User: The target is a polymerase beta nucleotidyltransferase domain-containing protein from Synechococcales.

Target sequence: MTASTEPIKTGIPGLPAEVTTQVLERIRRDPEVLRVTLYGSRALGRYRSGSDIDLCLEAPALDLGEVLLLGAELDDLLLPWRIDLQLQHLIDHPTLLKHIARAGVVLWEQPGAS

Starting nanobody, numbered sequentially: QVQLQESGGGLVQAGGSLRLSCAASGSIDNIKKSGWYRQAPGKEREFVATISSGGNTYYADSVKGRFTISRDNAKNTVYLQMNSLKPEDTAVYYCAVKVRGEANYYRYEHYWGQGTQVTVSS

The predicted pose of the binder on its target:
Amino acid sequence: MTASTEPIKTGIPGLPAEVTTQVLERIRRDPEVLRVTLYGSRALGRYRSGSDIDLCLEAPALDLGEVLLLGAELDDLLLPWRIDLQLQHLIDHPTLLKHIARAGVVLWEQPGAS
Amino acid sequence: QVQLQESGGGLVQAGGSLRLSCAASGSIDNIKKSGWYRQAPGKEREFVATISSGGNTYYADSVKGRFTISRDNAKNTVYLQMNSLKPEDTAVYYCAVKVRGEANYYRYEHYWGQGTQVTVSS
């Protein structure tokens, strides 16, 4: 199976366009990931060049162990930024959920995911 | 490695039912999840349903309440019962399995069936 060519909605602020593509291509290889939302300092426009890449996954079929392994795959890209993955359905901090809802930027979503 | 054998597709009138089957063989102890995906002409493949090795199920919103995924562990077969079919369910349906590697740096792998055509006429 070849990787999807579904368009990326927007790039990750402060990163080269090819880095956004590398990260999202790796994540969307898992067909259970329905949506990828950027949050944190990059979503707020308050980042520095070394700031983390904070991503929230809408992937209700994934468990914590699976997202940890996906994170390890992203680490194999050897990028100079840390990538922090959160599963939306496992977040239990109301402040974080409000931040993602108010300031999150959808980077990519599966066709028909809603 | 996992080998998948799909069956059960066909032509059905709207409101009808079909049951898809996916028999798995090979290295089946490594399967984390089994699932169904579909692809209509000119569209990207979309998620339909999954069932984990522990029995947890998840469904796309577009099929919830109409489709049921299940598994027969004795036959190593996963089923998709499709009820109340609509013309928009017309697609090639693919069975897929998600396999867990054994090394510290493994990747997730998906093995796919060849697909079975489901056509729902109005």
């Amino acid at each position: 199976m070849t990787a999807s060519t579904e368009p990326i909605k927007t790039g990750i602020p402060g990163l080269p366009a090819e880095v956004t593509t590398q990260v999202l291509e790796r994540i969307r290889r898992d067909p259970e990931v329905l949506r990828v939302t950027l949050y944190g300092s990059r979503a707020l426009g308050r980042y520095r060049s070394g700031s983390d890449i904070d991503l929230c996954l809408e992937a209700p079929a994934l468990d914590l162990g699976e997202v940890l392994l996906l994170g390890a795959e992203l680490d194999d890209l050897l990028l100079p930024w840390r990538i922090d993955l959160q599963l939306q359905h496992l977040i239990d901090h109301p402040t974080l959920l409000k931040h993602i809802a108010r300031a999150g930027v959808v980077l990519w979503e599966q066709p028909g995911a809603s | 490695q996992v080998q998948l054998q799909e069956s059960g597709g066909g032509l059905v009138q709207a409101g009808g039912s079909l049951r898809l089957s996916c028999a798995a063989s090979g290295s089946i102890d490594n399967i984390k999840k089994s699932g169904w995906y579909r692809q209509a002409p000119g569209k990207e493949r979309e998620f339909v349903a999954t069932i984990s090795s522990g029995g947890n199920t998840y469904y796309a919103d577009s099929v919830k309440g109409r489709f049921t995924i299940s598994r027969d562990n004795a036959k190593n077969t996963v089923y998709l019962q499709m009820n109340s079919l609509k013309p928009e369910d017309t697609a090639v349906y693919y069975c897929a399995v998600k396999v867990r590697g054994e090394a510290n740096y493994y990747r997730y792998e998906h093995y796919w069936g060849q697909g079975t055509q489901v056509t729902v006429s109005s």

Advisor: All structures and binding outcomes here are predictions, with no experimental measurements behind them.

User: What does Arg100Leu/Tyr105Pro/His110Tyr in the binder's CDR3 do to predicted binding?

Advisor: It weakens predicted binding. Neither the starting nanobody nor this variant settles reliably on the target, so there are no contacts to explain the drop. The start remains the working design.

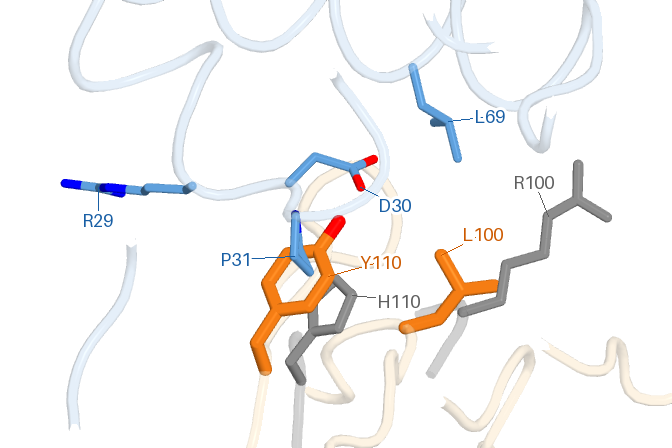
His110Tyr and Arg100Leu near target Arg29, Asp30, Pro31 and Leu69, with old side chains gray, new ones orange and target residues blue. In every panel, a dashed line is a polar contact in that particular model; only those that persist from model to model count as bonds in the text.

User: How does Lys33Arg/Tyr106Glu fare against the working design?

Advisor: It fares far better in the predictions, and both mutations are kept. A well-defined complex now appears. Arg33, in CDR1, forms salt bridges with target Glu32 and Glu66, packs against target Glu32 and Ala61, and hydrogen-bonds to the Ala61 backbone. Glu106, in CDR3, only grazes target Leu69 and Glu73. Arginine's broad, charged tip suits this acidic patch, but neither mutation can be credited alone.

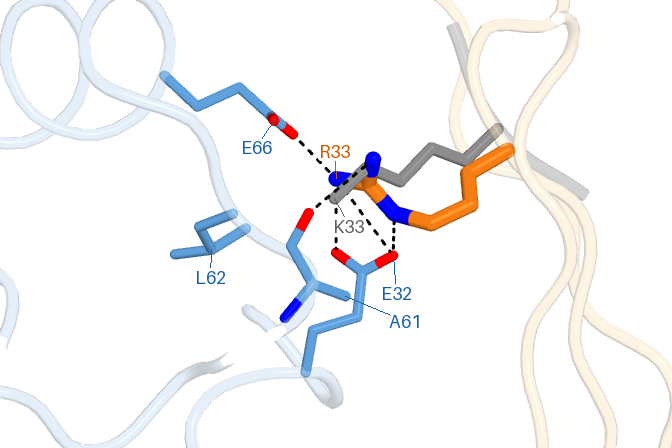
Lys33Arg with target Glu32, Ala61, Leu62 and Glu66.

User: What happens to predicted affinity when Arg33Asn/Lys98Asn/His110Ser is introduced?

Advisor: Predicted affinity falls sharply, and the binder's placement becomes uncertain. In the working design, CDR3's Lys98 pairs with target Asp30, Glu32 and Glu66, while His110 rests on target Asp30 and Pro31. Short, neutral asparagines cannot replace the salt bridges of Arg33 and Lys98, which probably matters, though the histidine ring is lost too.

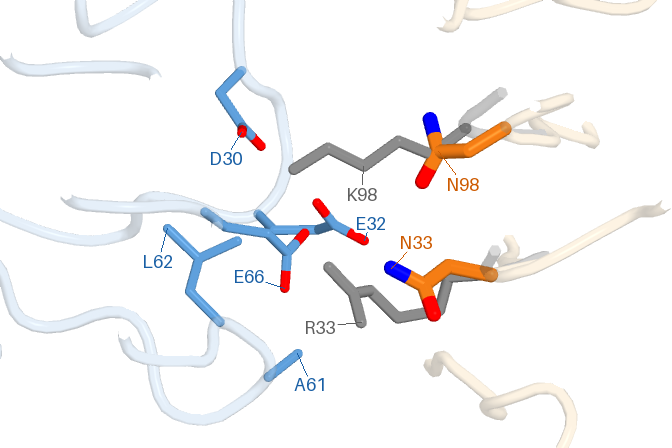
Arg33Asn and Lys98Asn laid onto the earlier design's pose, with target Asp30, Glu32, Ala61, Leu62 and Glu66.

User: With Gly101Ser, is the binder predicted to become less sticky?

Advisor: No, it is predicted to be stickier, and Ser101 joins the working design. Neither residue at this CDR3 position makes lasting contact with the target. Elsewhere, framework Glu44 gains packing against target Ser4, and Arg33 stops packing against target Glu32. Serine may restrain the loop, but the contacts do not clearly explain the gain.

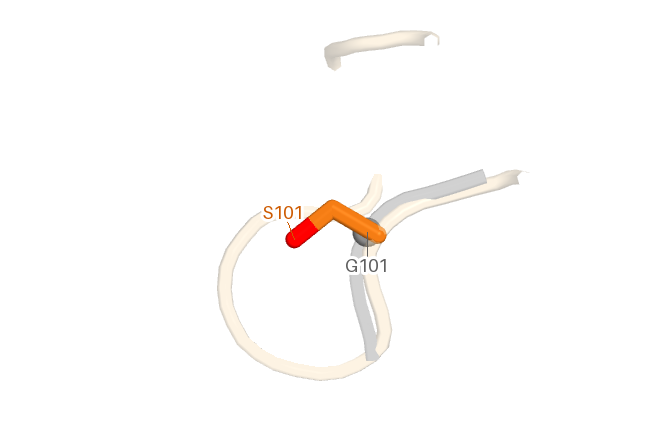
Gly101Ser, with no target residue close enough to be drawn.

User: Is Arg33Lys/Tyr105Gly/Glu106Tyr a favourable change for predicted binding?

Advisor: No, it is predicted to be unfavourable. Lys33 retains arginine's salt bridges and backbone hydrogen bond, but packs against target Glu32 instead of Ala61. Position 105 stays off the target, and 106 still just brushes target Leu69.

Elsewhere, binder Glu44 loses its salt bridge to target Arg28, Arg45 its packing on target Met1, and Phe47 its backbone hydrogen bond to target Gln110. Binder Glu44 and Arg45 gain hydrogen bonds to the target's N-terminal segment, and Arg100 reaches target Leu69. The drop may reflect this rearrangement, since position 33 keeps its charge.

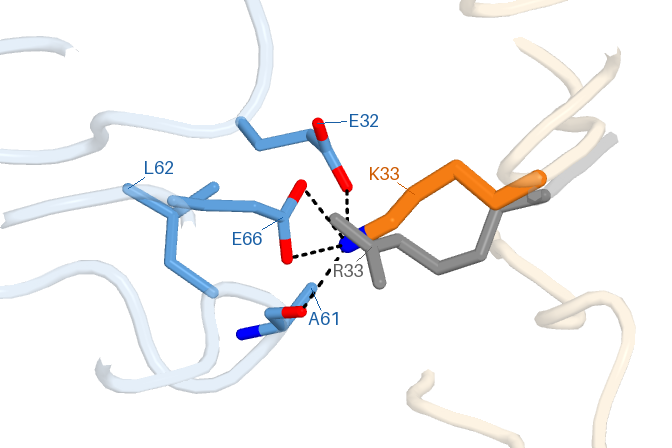
Arg33Lys with target Glu32, Ala61, Leu62 and Glu66.

User: What does Gly54Asp/Thr57Pro/His110Tyr do to predicted binding?

Advisor: It strengthens predicted binding, and all three mutations are carried forward. Tyr110 keeps histidine's packing on target Pro31 and adds hydrogen bonds to target Asp30 and Glu32. Binder Thr50 also gains a hydrogen bond to target Glu32, and Arg45 one to the target's Thr2 backbone.

CDR2 positions 54 and 57 make no steady contact before or after, so tyrosine is the likeliest contributor, though it is not isolated here. It was also in the first round's weaker variant, with different companions and no settled complex.

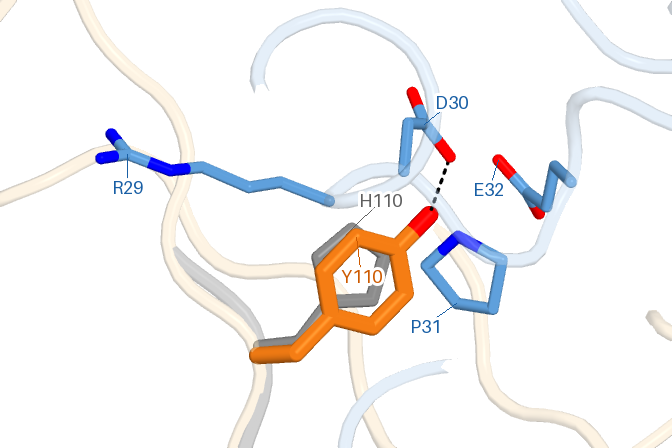
His110Tyr with target Arg29, Asp30, Pro31 and Glu32.

User: How does Tyr58Ser compare with the working design?

Advisor: It fares far worse in the predictions. Tyr58, in CDR2, lies against Pro60 and Ala61 in a target loop, whereas serine only skims Ala61. The hydrogen bond from binder Thr50 to target Glu32 also disappears. This single mutation suggests that the small, nonpolar patch needs a large side chain to cover it.

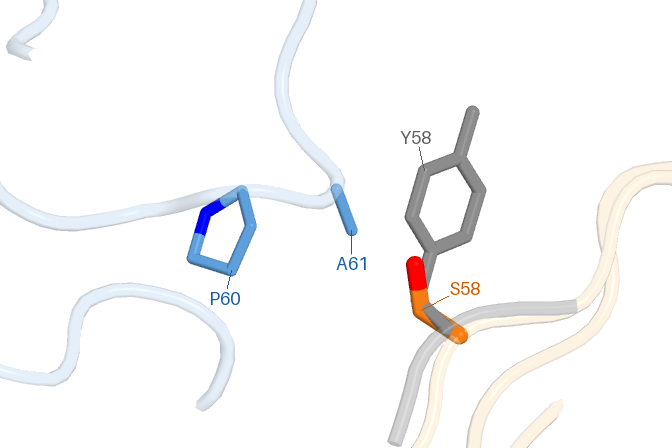
Tyr58Ser with target Pro60 and Ala61.

User: What happens to predicted affinity with Lys98Ala/Arg107Pro/Tyr108Ala?

Advisor: Predicted affinity drops steeply, leaving no dependable model of the complex. These CDR3 mutations remove Lys98's salt bridges, Arg107's salt bridge with target Glu73, and Tyr108's packing against Glu66 and Leu69 on a target helix. Proline may also distort the loop. Their separate costs cannot be told apart.

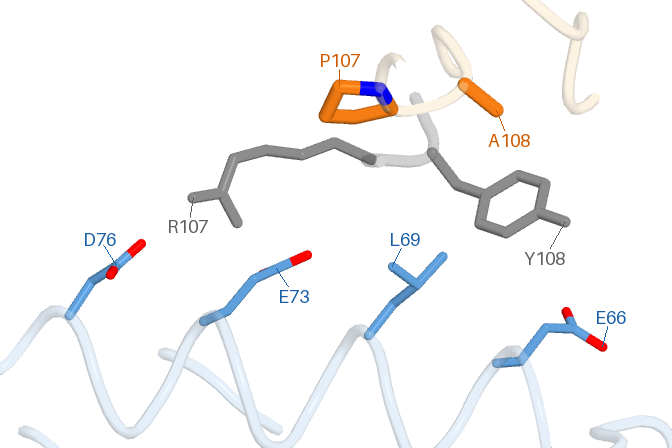
Arg107Pro and Tyr108Ala laid onto the earlier design's pose, with target Glu66, Leu69, Glu73 and Asp76.

User: Does Glu106Pro/Arg107Tyr/Tyr108Asn make the binder less sticky in the predictions?

Advisor: Yes, it is predicted to be much less sticky, with no clear placement. Glu106 had little contact to lose, but Tyr107 cannot form a salt bridge with target Glu73, and Asn108 offers no ring to lay over target Leu69. Lys98 is intact this time, so that residue is evidently not enough to hold this variant in place.

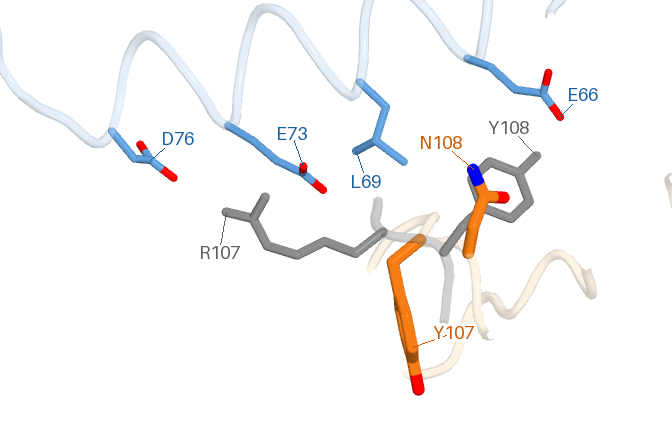
Arg107Tyr and Tyr108Asn with target Glu66, Leu69, Glu73 and Asp76.

User: Is Tyr58Phe/Tyr110Glu favourable for predicted binding?

Advisor: No, it is predicted to be strongly unfavourable, and the binder's position becomes uncertain. Phe58 keeps a ring that could cover target Pro60 and Ala61. Glu110 gives up its ring and would bring negative charge beside target Asp30 and Glu32. Repulsion is the more plausible cause, although a role for Tyr58's hydroxyl cannot be excluded.

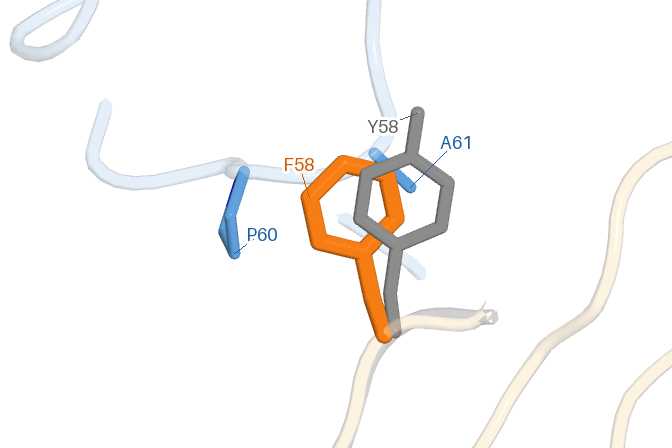
Tyr58Phe laid onto the earlier design's pose, with target Pro60 and Ala61.

User: What does Tyr110Ile do to predicted binding?

Advisor: It weakens predicted binding. Isoleucine still packs on target Pro31 but cannot hydrogen-bond to target Asp30 and Glu32. Binder Arg33 regains packing against target Glu32 without making up the difference. This suggests that tyrosine's hydrogen bonds add something that nonpolar packing alone does not supply.

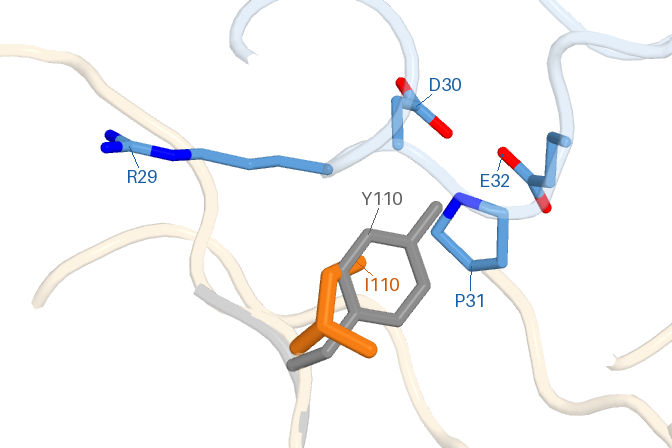
Tyr110Ile with target Arg29, Asp30, Pro31 and Glu32.

User: How does Arg107Met fare against the working design?

Advisor: It fares about equally in the predictions, so Arg107 stays. The salt bridge to target Glu73 vanishes, and methionine makes no lasting contact in its place. That bridge therefore seems dispensable. The earlier losses involving position 107 more likely came from the accompanying mutations, including those at Tyr108, or from a changed loop shape.

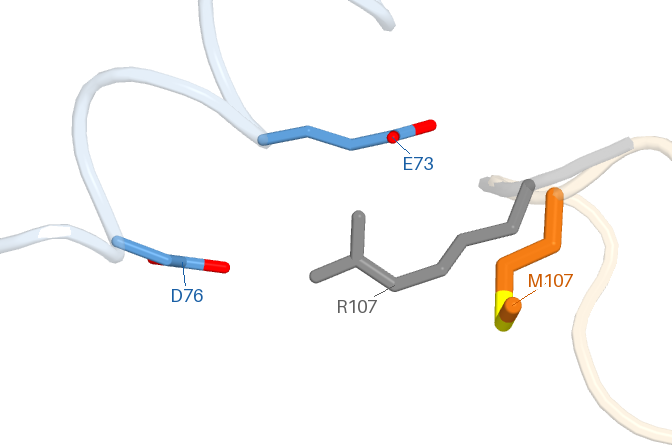
Arg107Met with target Glu73 and Asp76.

User: What happens to predicted affinity when Arg33Asn/Thr50Ala is introduced?

Advisor: Predicted affinity falls a long way. Asn33 hydrogen-bonds to target Glu32, but arginine's salt bridges and its hold on target Ala61 are gone. Ala50, in CDR2, lacks the hydroxyl that bonded to target Glu32. Binder Tyr108 also slips off target Leu69, and a new salt bridge from binder Lys32 to target Glu66 does not compensate. Both Asn33 variants do poorly, consistent with a need for length and positive charge, though neither isolates that mutation.

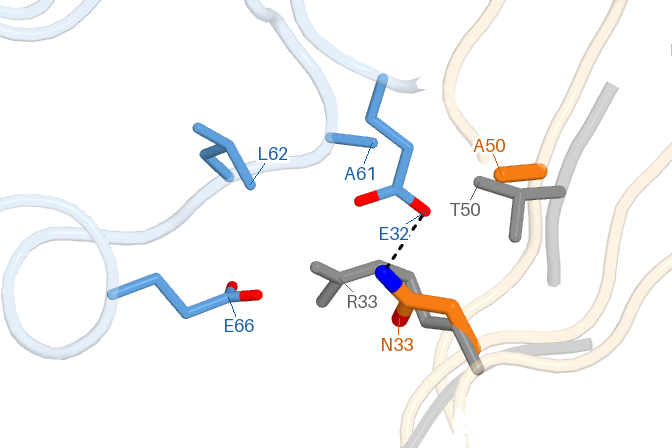
Arg33Asn and Thr50Ala with target Glu32, Ala61, Leu62 and Glu66.

User: With Tyr58Ser/Lys98Val/Tyr108Phe, is the binder predicted to be less sticky?

Advisor: Yes, far less sticky in the models, which no longer place it reliably. Ser58 was already costly alone, and Val98 cannot pair with target Asp30, Glu32 or Glu66. Phe108 preserves a ring that could pack on target Glu66 and Leu69, but this combination cannot show whether it is tolerated.

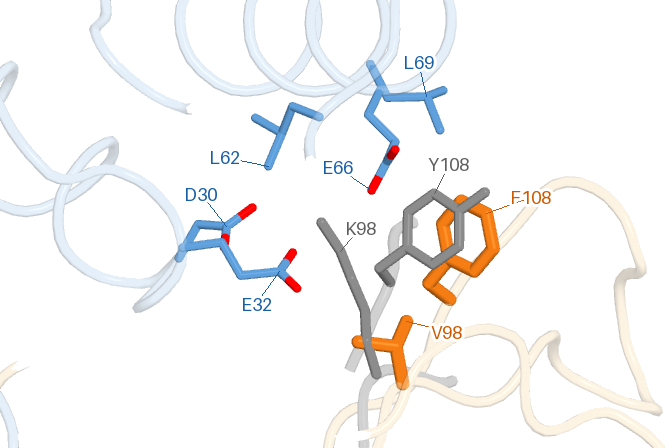
Lys98Val and Tyr108Phe laid onto the earlier design's pose, with target Asp30, Glu32, Leu62, Glu66 and Leu69.

User: Is Tyr108Ser/Tyr110Arg a favourable change for predicted binding?

Advisor: No, it is predicted to be very unfavourable, with no settled complex. Serine is probably too small to replace Tyr108 against the target helix. Arg110 might seem suited to target Asp30 and Glu32, but it removes the ring over Pro31 and could crowd the binder's own positive Lys98. Any benefit from its charge fails to offset the losses.

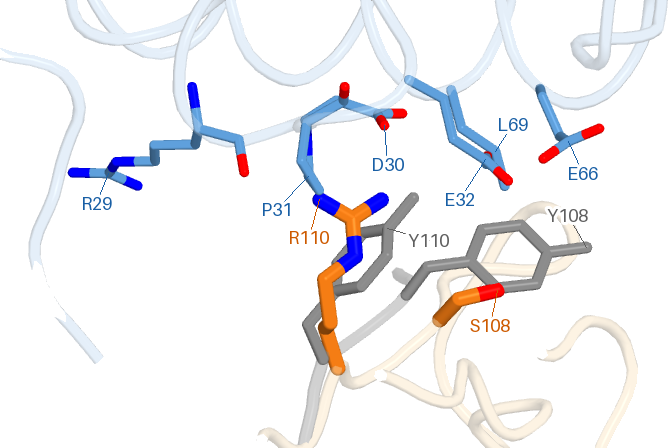
Tyr110Arg and Tyr108Ser laid onto the earlier design's pose, with target Arg29, Asp30, Pro31, Glu32, Glu66 and Leu69.

User: What does Lys32Tyr do to predicted binding?

Advisor: It greatly weakens predicted binding. Binder Lys32, in CDR1, forms a salt bridge with target Asp63 and packs against target Glu66. Tyrosine keeps the packing but offers Asp63 only a neutral hydrogen bond. Binder Arg33 also loses its packing on target Ala61, and Phe47 loses contact with target Leu34 and Gln110, despite new packing by binder Thr50 and Arg107. The lost charge, the bulkier ring or both may unsettle the wider interface.

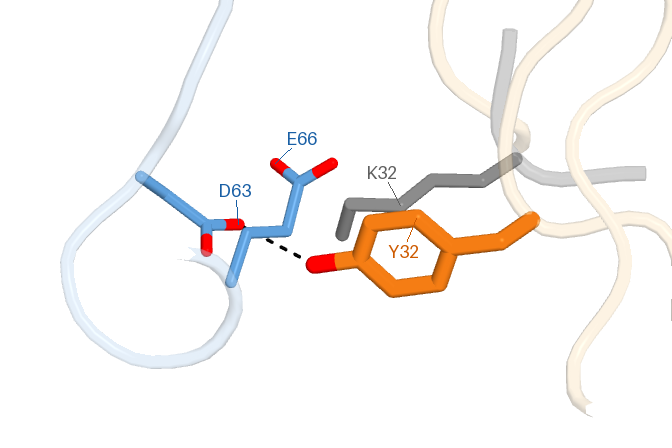
Lys32Tyr with target Asp63 and Glu66.

User: Which design is best overall, and what does this target want from a binder?

Advisor: The best carries Lys33Arg/Gly54Asp/Thr57Pro/Gly101Ser/Tyr106Glu/His110Tyr. It is predicted to bind far better than the start, with a confidently modelled interface.

Final sequence: QVQLQESGGGLVQAGGSLRLSCAASGSIDNIKRSGWYRQAPGKEREFVATISSDGNPYYADSVKGRFTISRDNAKNTVYLQMNSLKPEDTAVYYCAVKVRSEANYERYEYYWGQGTQVTVSS

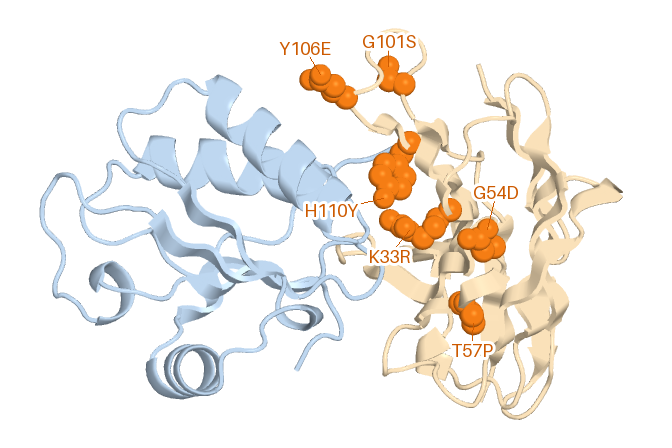
The whole final complex, with the target pale blue, the binder pale orange and side chains that differ from the start as orange spheres.

The predictions favour long, positive side chains at binder positions 32, 33 and 98, facing target Asp30, Glu32, Asp63 and Glu66. Lys32 is supported by a single mutation, while the case for Arg33 and Lys98 rests on contacts and combined changes. Not every salt bridge counts equally, as methionine can replace Arg107 with little predicted effect.

Around those charges, the predictions favour tyrosines: Tyr58 over target Pro60 and Ala61, Tyr110 on target Pro31 with hydrogen bonds to Asp30 and Glu32, and, less certainly, Tyr108 against target Glu66 and Leu69. Ser101 is preferred to glycine despite making no steady contact. Thr50 and framework residues, including Glu44, Arg45 and Phe47, extend the modelled interface, though their individual importance is untested.

The predictions argue against neutralising the central positive charges, shrinking the rings at 58 or 108, or giving position 110 an acidic or purely nonpolar side chain.